Substitutions in a minibinder against the dioxygenase BphC

The starting design is a helical minibinder of 105 residues that lies against a loop-rich surface of its target, the manganese-dependent 2,3-dihydroxybiphenyl 1,2-dioxygenase (BphC) of Geobacillus genomosp. 3. All structures and binding effects here are computed, not measured, and may be mistaken.

Target sequence: MTAEIAKFGHIALITPNLEKSVWFFRDIVGLEEVDRQGDTIFLRAWGDWEHHTLSLTPGNRARVDHIAWRTKRPEDVETFAEQLKAKGTEVQWIEPGEEKGQGKAIRFRLPNGYPFEIYYDVEKPKAPEGKKSRLKNNVYRPSYGIAPRRIDHVNVWTTNPSEIHQWLKDNMGFKMREYIRLNNGFVAGGWMSVTPLVHDIGVMVDPKGQPNRLHHFAYYLDNVTDILRAADILREHDITIEMGGPGRHGISQAFFLYVKDPGSGHRLELFSGGYLIFDPDWEPIEWQEHELQEGLIWYGPEMKPGGPMDDTTEC

Starting design: SPEVRQMLQRIEQLLQRARERIERGDLDEAIEELLRALREILQALREALERNPEDERVRRMLYRLLWAIALARLMIRDGDYDEAIRFLMELLREILQALEEALES

Computed backbone of the complex, before any changes:
Amino acid sequence: MTAEIAKFGHIALITPNLEKSVWFFRDIVGLEEVDRQGDTIFLRAWGDWEHHTLSLTPGNRARVDHIAWRTKRPEDVETFAEQLKAKGTEVQWIEPGEEKGQGKAIRFRLPNGYPFEIYYDVEKPKAPEGKKSRLKNNVYRPSYGIAPRRIDHVNVWTTNPSEIHQWLKDNMGFKMREYIRLNNGFVAGGWMSVTPLVHDIGVMVDPKGQPNRLHHFAYYLDNVTDILRAADILREHDITIEMGGPGRHGISQAFFLYVKDPGSGHRLELFSGGYLIFDPDWEPIEWQEHELQEGLIWYGPEMKPGGPMDDTTEC
Amino acid sequence: SPEVRQMLQRIEQLLQRARERIERGDLDEAIEELLRALREILQALREALERNPEDERVRRMLYRLLWAIALARLMIRDGDYDEAIRFLMELLREILQALEEALES
């Protein structure tokens, strides 16, 4: 039976300023603080049926501890472990409870060094005392903060995206949805998914030639107007909105707003809209070199080469 | 390597010619000269990878150049000629530094 990934579950980040990062993600972004384990703080978007979608651990510099993918079935964790080992990947088992709220998992590195985790068993959200929703799904949108509904995707940079696109296809079942092909045939970026989303993961070339960098991870907002309200909240707290404002991608067709966590420099994308793919015979969209700007920025602020949007954090 | 040394000399000559064109205000010609230099570097890097496919320094440099040329073309399309020239000149200087470091190791 073929093991399957169900979704992007959570990202674990290391921050040099835990207090500031917690203020940003919990109080400004409006993620619910759900647990603590040692010095690690666990947070969740209000609409995710997961224990956490983000963890924050203090450290000397900003890093990614792991990017976590939930399997479709509990037995798939062992099957992925066996398949990865058979192909020469070193696999580390994580015991139940080693990560708060989570059962057994495997951790491994992709060929370029991306730190991935695969898991299944996870504690589900519980309503606060006296706050159970009559909608019966135990989710409750906070009345303050940006309050995104769910974690959406991750975007990572590498030296040769095609190598990683192929690895993801062969080992984790990801399908290419949109990609950029330059005149010389080089694939500069690809957006891949295992869900109906256009991307659960985007993999692009790093302009500095680095092998494994986090560019951003994204939380989803139900309405485009929520992005405008997020901009007001960020401005009220003197948090810089990257590129000066929101825009729209050609790839995915979604509206976006980029902001760095002031405590760590990890970039968050606030993301709304975007089309869904339900058809099994979807053919990937190719963006050619002369279409590159429109693929990345349909309208809104321009990405300036060599500017702050080239900043990444270490994986 | 004689090939790396020859490439360094060629890049320096192309940079000098590009500076002279910039000083005269011949921005289109300066851009053409810089792009020609980049295409020559790309060819040399591809040939180096054919001989040693596992050379990570050369591979990283090749992929950086492929992406950088695409970005420069966008700047030119948008009419940002001064920005494109500055970007290309800085890129070539970084390539020279990386090649010099490779010769010393």

The binder meets the target with helix 3. Its Arg60, Tyr63, Arg64 and Leu66 face target loops around Thr159, Phe186 and Pro207, and its Trp67 lies among nonpolar side chains. Farther along, binder positions 70 to 78 run past the target's Glu289, Leu292, Glu302 and Pro305. Each candidate is made from, and compared with, the template, meaning the best design so far.

What does L74Q do to the starting design? Predicted binding is about unchanged, and the template stays. Leu74, on helix 3, rests against the target's Leu292. Glutamine puts a polar amide in place of that nonpolar contact, but the candidate cannot be placed reliably on the target, so why it is tolerated remains unclear.

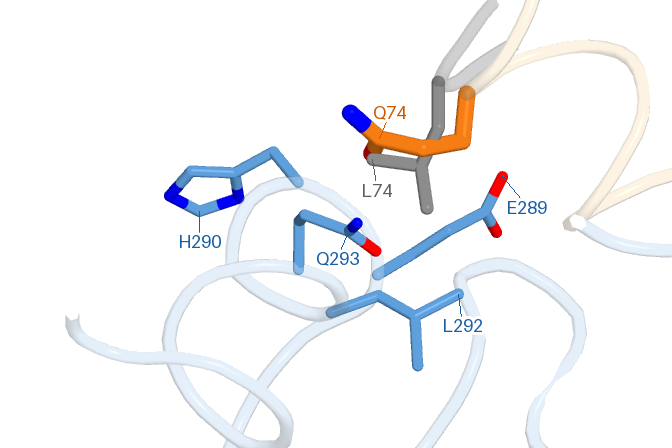
L74Q is shown near target Glu289, His290, Leu292 and Gln293, with the old side chain gray, the new one orange and target residues blue. Throughout, dashed lines are the polar contacts of just the one model drawn; the description keeps to bonds found in a majority of the models.

How does R73H, one position earlier, fare? It is disfavored by the calculation. Arg73 forms a salt bridge with the target's Glu289. Histidine is shorter and mostly uncharged, so it probably cannot keep that pairing, although its modelled pose is uncertain.

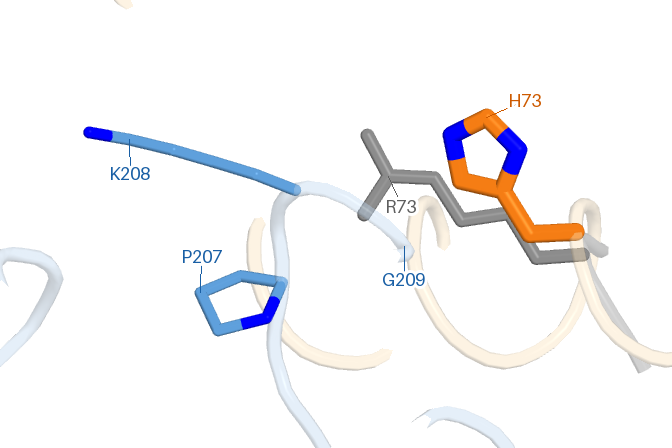
R73H is shown with the old binder laid onto the new pose, beside target Pro207, Lys208 and Gly209.

What follows from L74M? Predicted binding is improved, and this candidate becomes the template. Where leucine touches only the target's Leu292, methionine also reaches Gln293 and Met303. Elsewhere, the binder's Phe87 gains contact with target Pro305 and Gly306, while its Tyr63 leaves target Thr159. Since glutamine brings no gain, the advantage plausibly comes from combining flexible reach with nonpolar character.

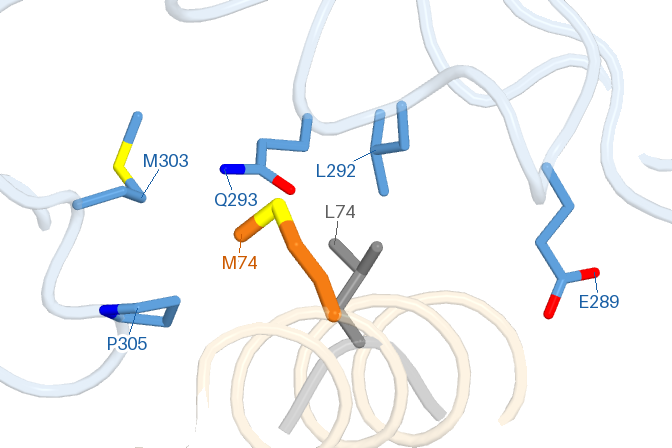
L74M is shown among target Glu289, Leu292, Gln293, Met303 and Pro305.

Does F87W, on helix 4, help or hurt? It is predicted to be severely damaging. Phe87 lies against the target's Pro305 and Gly306, and with tryptophan no dependable pose emerges. An aromatic face often pairs well with a proline ring, but the larger indole may not fit here.

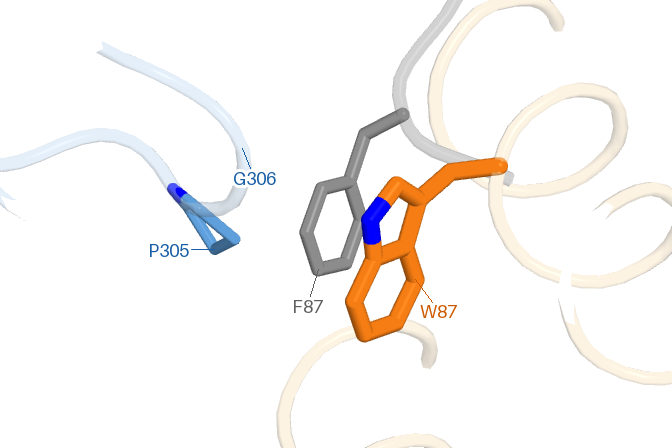
F87W is shown beside target Pro305 and Gly306.

What about tryptophan on helix 3, as L71W? The substitution is predicted to be tolerated, with no clear gain, so Leu71 stays. Leucine touches the target's Pro305, and tryptophan adds Leu292, Gln293, Leu296 and Met303. Other contacts shift too, with the binder's Leu66 losing target Asn184. The contacts do not explain the even result, and they show that touching more of the target need not improve a design.

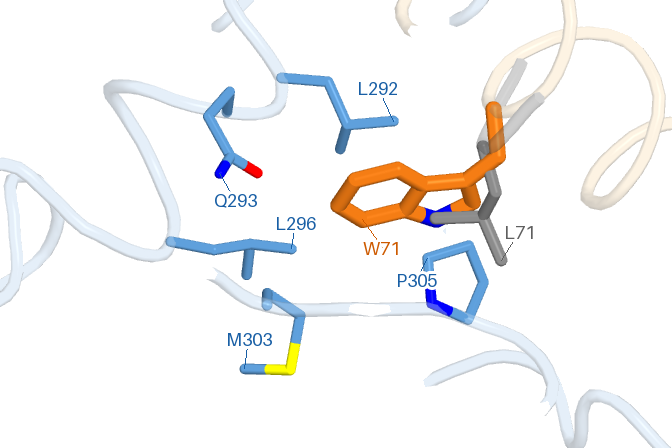
L71W is shown with target Leu292, Gln293, Leu296, Met303 and Pro305.

How does the template respond to W67A? Predicted binding is greatly reduced. From the middle of helix 3, Trp67 contacts the target's Leu182, Ala188, Met204, Val205, Pro207 and Leu292, bridging separate stretches of the chain. The alanine candidate has no reliable placement. A methyl group presumably leaves most of this hydrophobic patch uncovered, which suggests that tryptophan serves as an anchor.

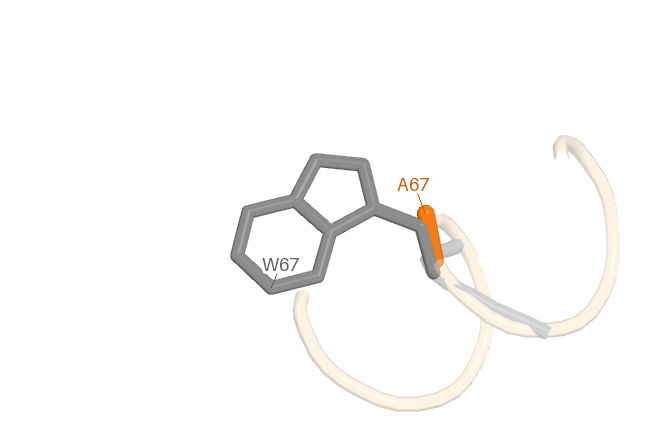
W67A is shown with the old binder laid onto the new pose and no target residue close enough to be drawn.

What is the effect of M75L, later in the same helix? This candidate scores far above the template and replaces it. Methionine and leucine both touch the target's Pro305, so the contacts alone do not account for the gain. Leucine has fewer rotatable bonds and favors helices, and it may settle against the proline at a lower cost in flexibility.

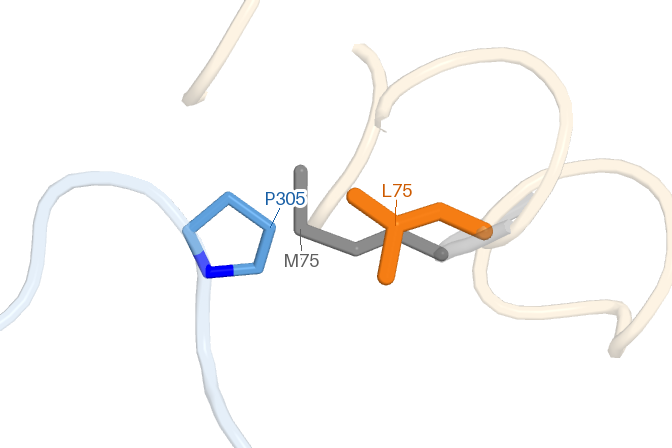
M75L is shown next to target Pro305.

How do the helix 3 neighbors L66V + W67V perform together? The calculation strongly disfavors the pair. In the template, Leu66 meets the target's Phe186, and Trp67 covers the hydrophobic patch around target Leu182 and Val205. The candidate's pose is unresolved. Valine is small, branches close to the backbone and suits helices poorly. The W67A result makes loss of tryptophan the likelier cause, but neither valine is tested alone.

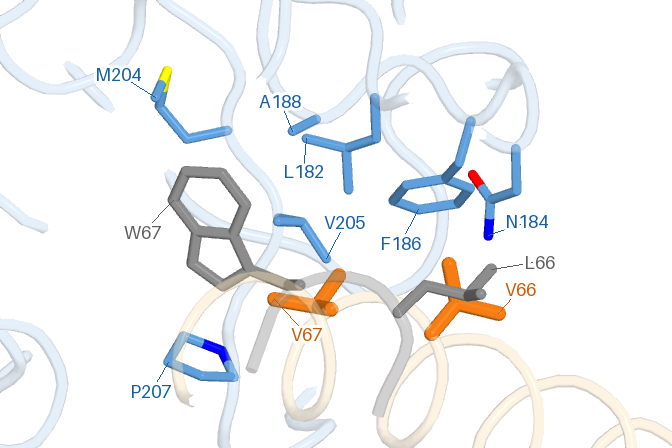
L66V + W67V is shown with target Leu182, Asn184, Phe186, Ala188, Met204, Val205 and Pro207.

Where does R60A + R64Y stand? It scores far below the template. Early in helix 3, Arg60 touches the target's Thr159, while Arg64 hydrogen-bonds to the backbone of target Pro207 and lies along Lys208 and Gly209. The candidate yields no trustworthy arrangement. Losing these interactions could explain the drop, though the blame cannot be divided between the substitutions.

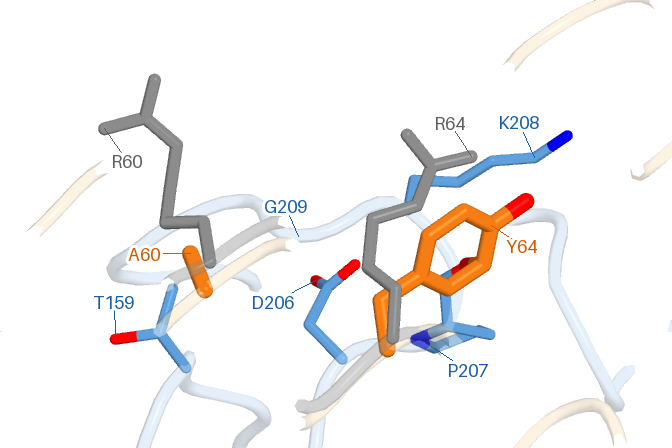
R60A + R64Y is shown near target Thr159 and the loop from Asp206 to Gly209.

What happens with R64E alone? Predicted binding falls sharply. Glutamate cannot donate the hydrogen bond that Arg64 gives to the backbone of target Pro207, and its negative charge may be unwelcome near target Asp206. With no secure pose this is an inference, but a need for arginine here fits both candidates that replace it.

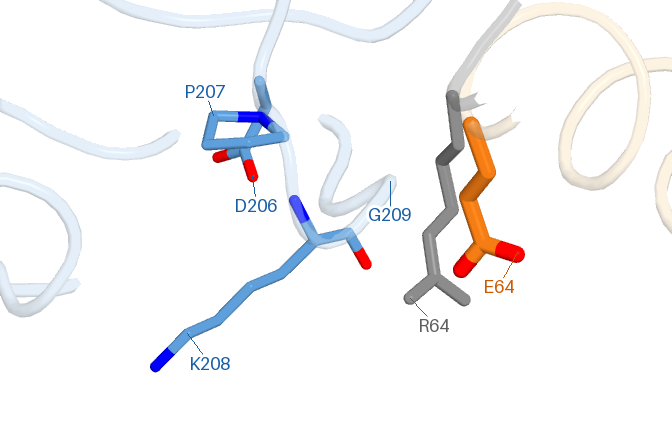
R64E is shown beside target Asp206, Pro207, Lys208 and Gly209.

What comes of R60S + D78R, at opposite ends of helix 3? The pair is predicted to be advantageous, and both substitutions enter the template. Ser60 keeps the contact with target Thr159 and adds a hydrogen bond to the backbone of Gly209. Asp78 merely touches target Gln293, whereas Arg78 hydrogen-bonds to it and to the Met303 backbone, and forms a salt bridge with target Glu302. The binder's Arg86 also gains a hydrogen bond to the backbone of target Pro305. A positive charge should suit the nearby glutamate, but either substitution, or both, could supply the gain.

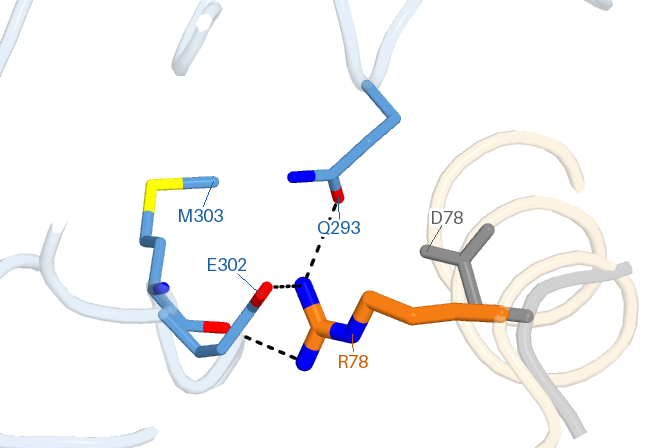
D78R is shown with target Gln293, Glu302 and Met303.

How does E83Q, on helix 4, compare? It scores slightly below the template and is not kept. Glu83 lies against the target's Lys304, whereas glutamine touches Pro305. The binder's Leu71 and Arg86 lose their contacts with that proline, while new contacts appear with target Ile180 and Met309. Giving up a negative charge beside lysine may cost a little, but so small a difference is hard to assign.

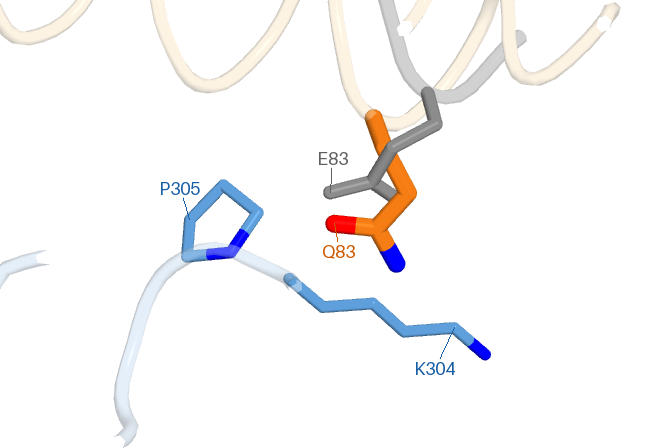
E83Q is shown near target Lys304 and Pro305.

What does F87N do on the same helix? Predicted binding is reduced, so Phe87 stays. Asparagine still touches the target's Pro305 but loses Gly306. The binder's Arg86 also loses its hydrogen bond to the target backbone, although its Glu83 gains a salt bridge with target Lys304. Together with F87W, this suggests that phenylalanine offers enough nonpolar surface to cover the loop without crowding it.

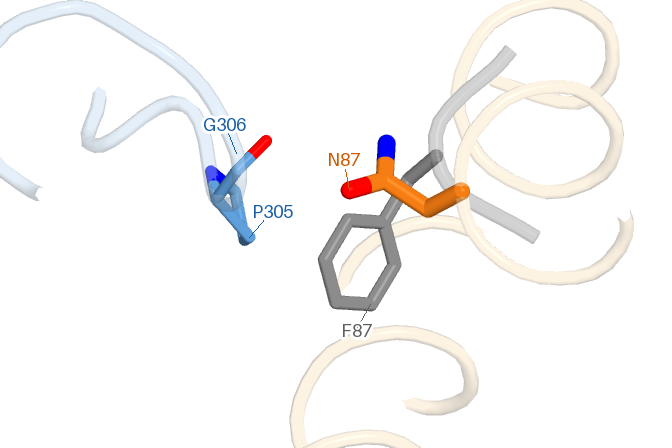
F87N is shown against target Pro305 and Gly306.

What is the result of M74T, back on helix 3? The calculation disfavors it. In this template Met74 touches the target's Leu292 and Gln293, while threonine touches Gln293 and Met303 but misses Leu292. A short, partly polar side chain probably gives up useful hydrophobic packing, in keeping with methionine's earlier advantage over leucine and the lack of any gain from glutamine.

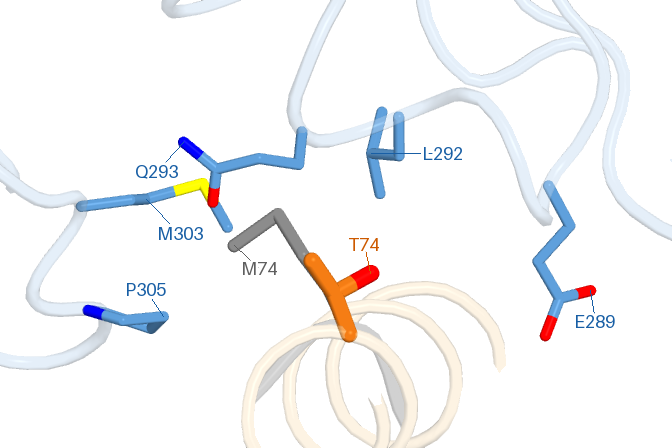
M74T is shown among target Glu289, Leu292, Gln293, Met303 and Pro305.

The best design of the series carries R60S + L74M + M75L + D78R. It scores far above the starting design, and its interface is predicted with confidence.

Final design: SPEVRQMLQRIEQLLQRARERIERGDLDEAIEELLRALREILQALREALERNPEDERVRSMLYRLLWAIALARMLIRRGDYDEAIRFLMELLREILQALEEALES

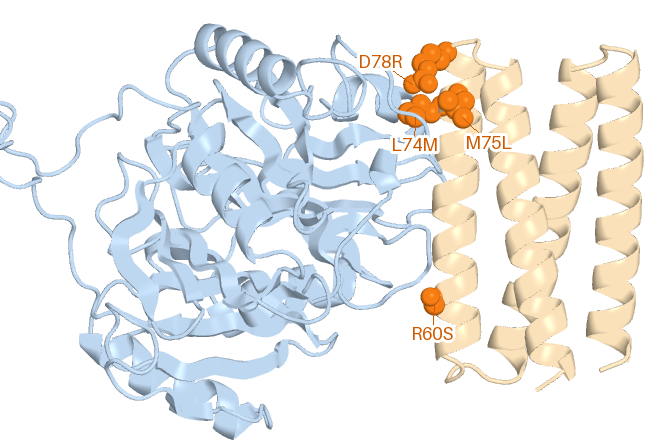
The whole final complex is shown with the target pale blue, the binder pale orange and the side chains that differ from the start as orange spheres.

For this target, the predictions favor a binder helix with tryptophan at position 67 on the hydrophobic patch, flanked by Arg64 at the backbone of target Pro207 and Arg73 at target Glu289. They favor flexible, nonpolar methionine at binder position 74 beside target Leu292, with leucine at 75 and phenylalanine at 87 against target Pro305. Serine at binder position 60 and arginine at 78 are favored as a pair, adding polar interactions at both ends of the helix, and glutamate at 83 is mildly preferred to glutamine.

The predictions argue against shrinking the binder's Trp67, reversing the charge at 64, putting histidine at 73 or threonine at 74, and exchanging Phe87 for either a bulkier ring or a small polar group. Extra bulk at binder position 71 is tolerated but brings no predicted benefit.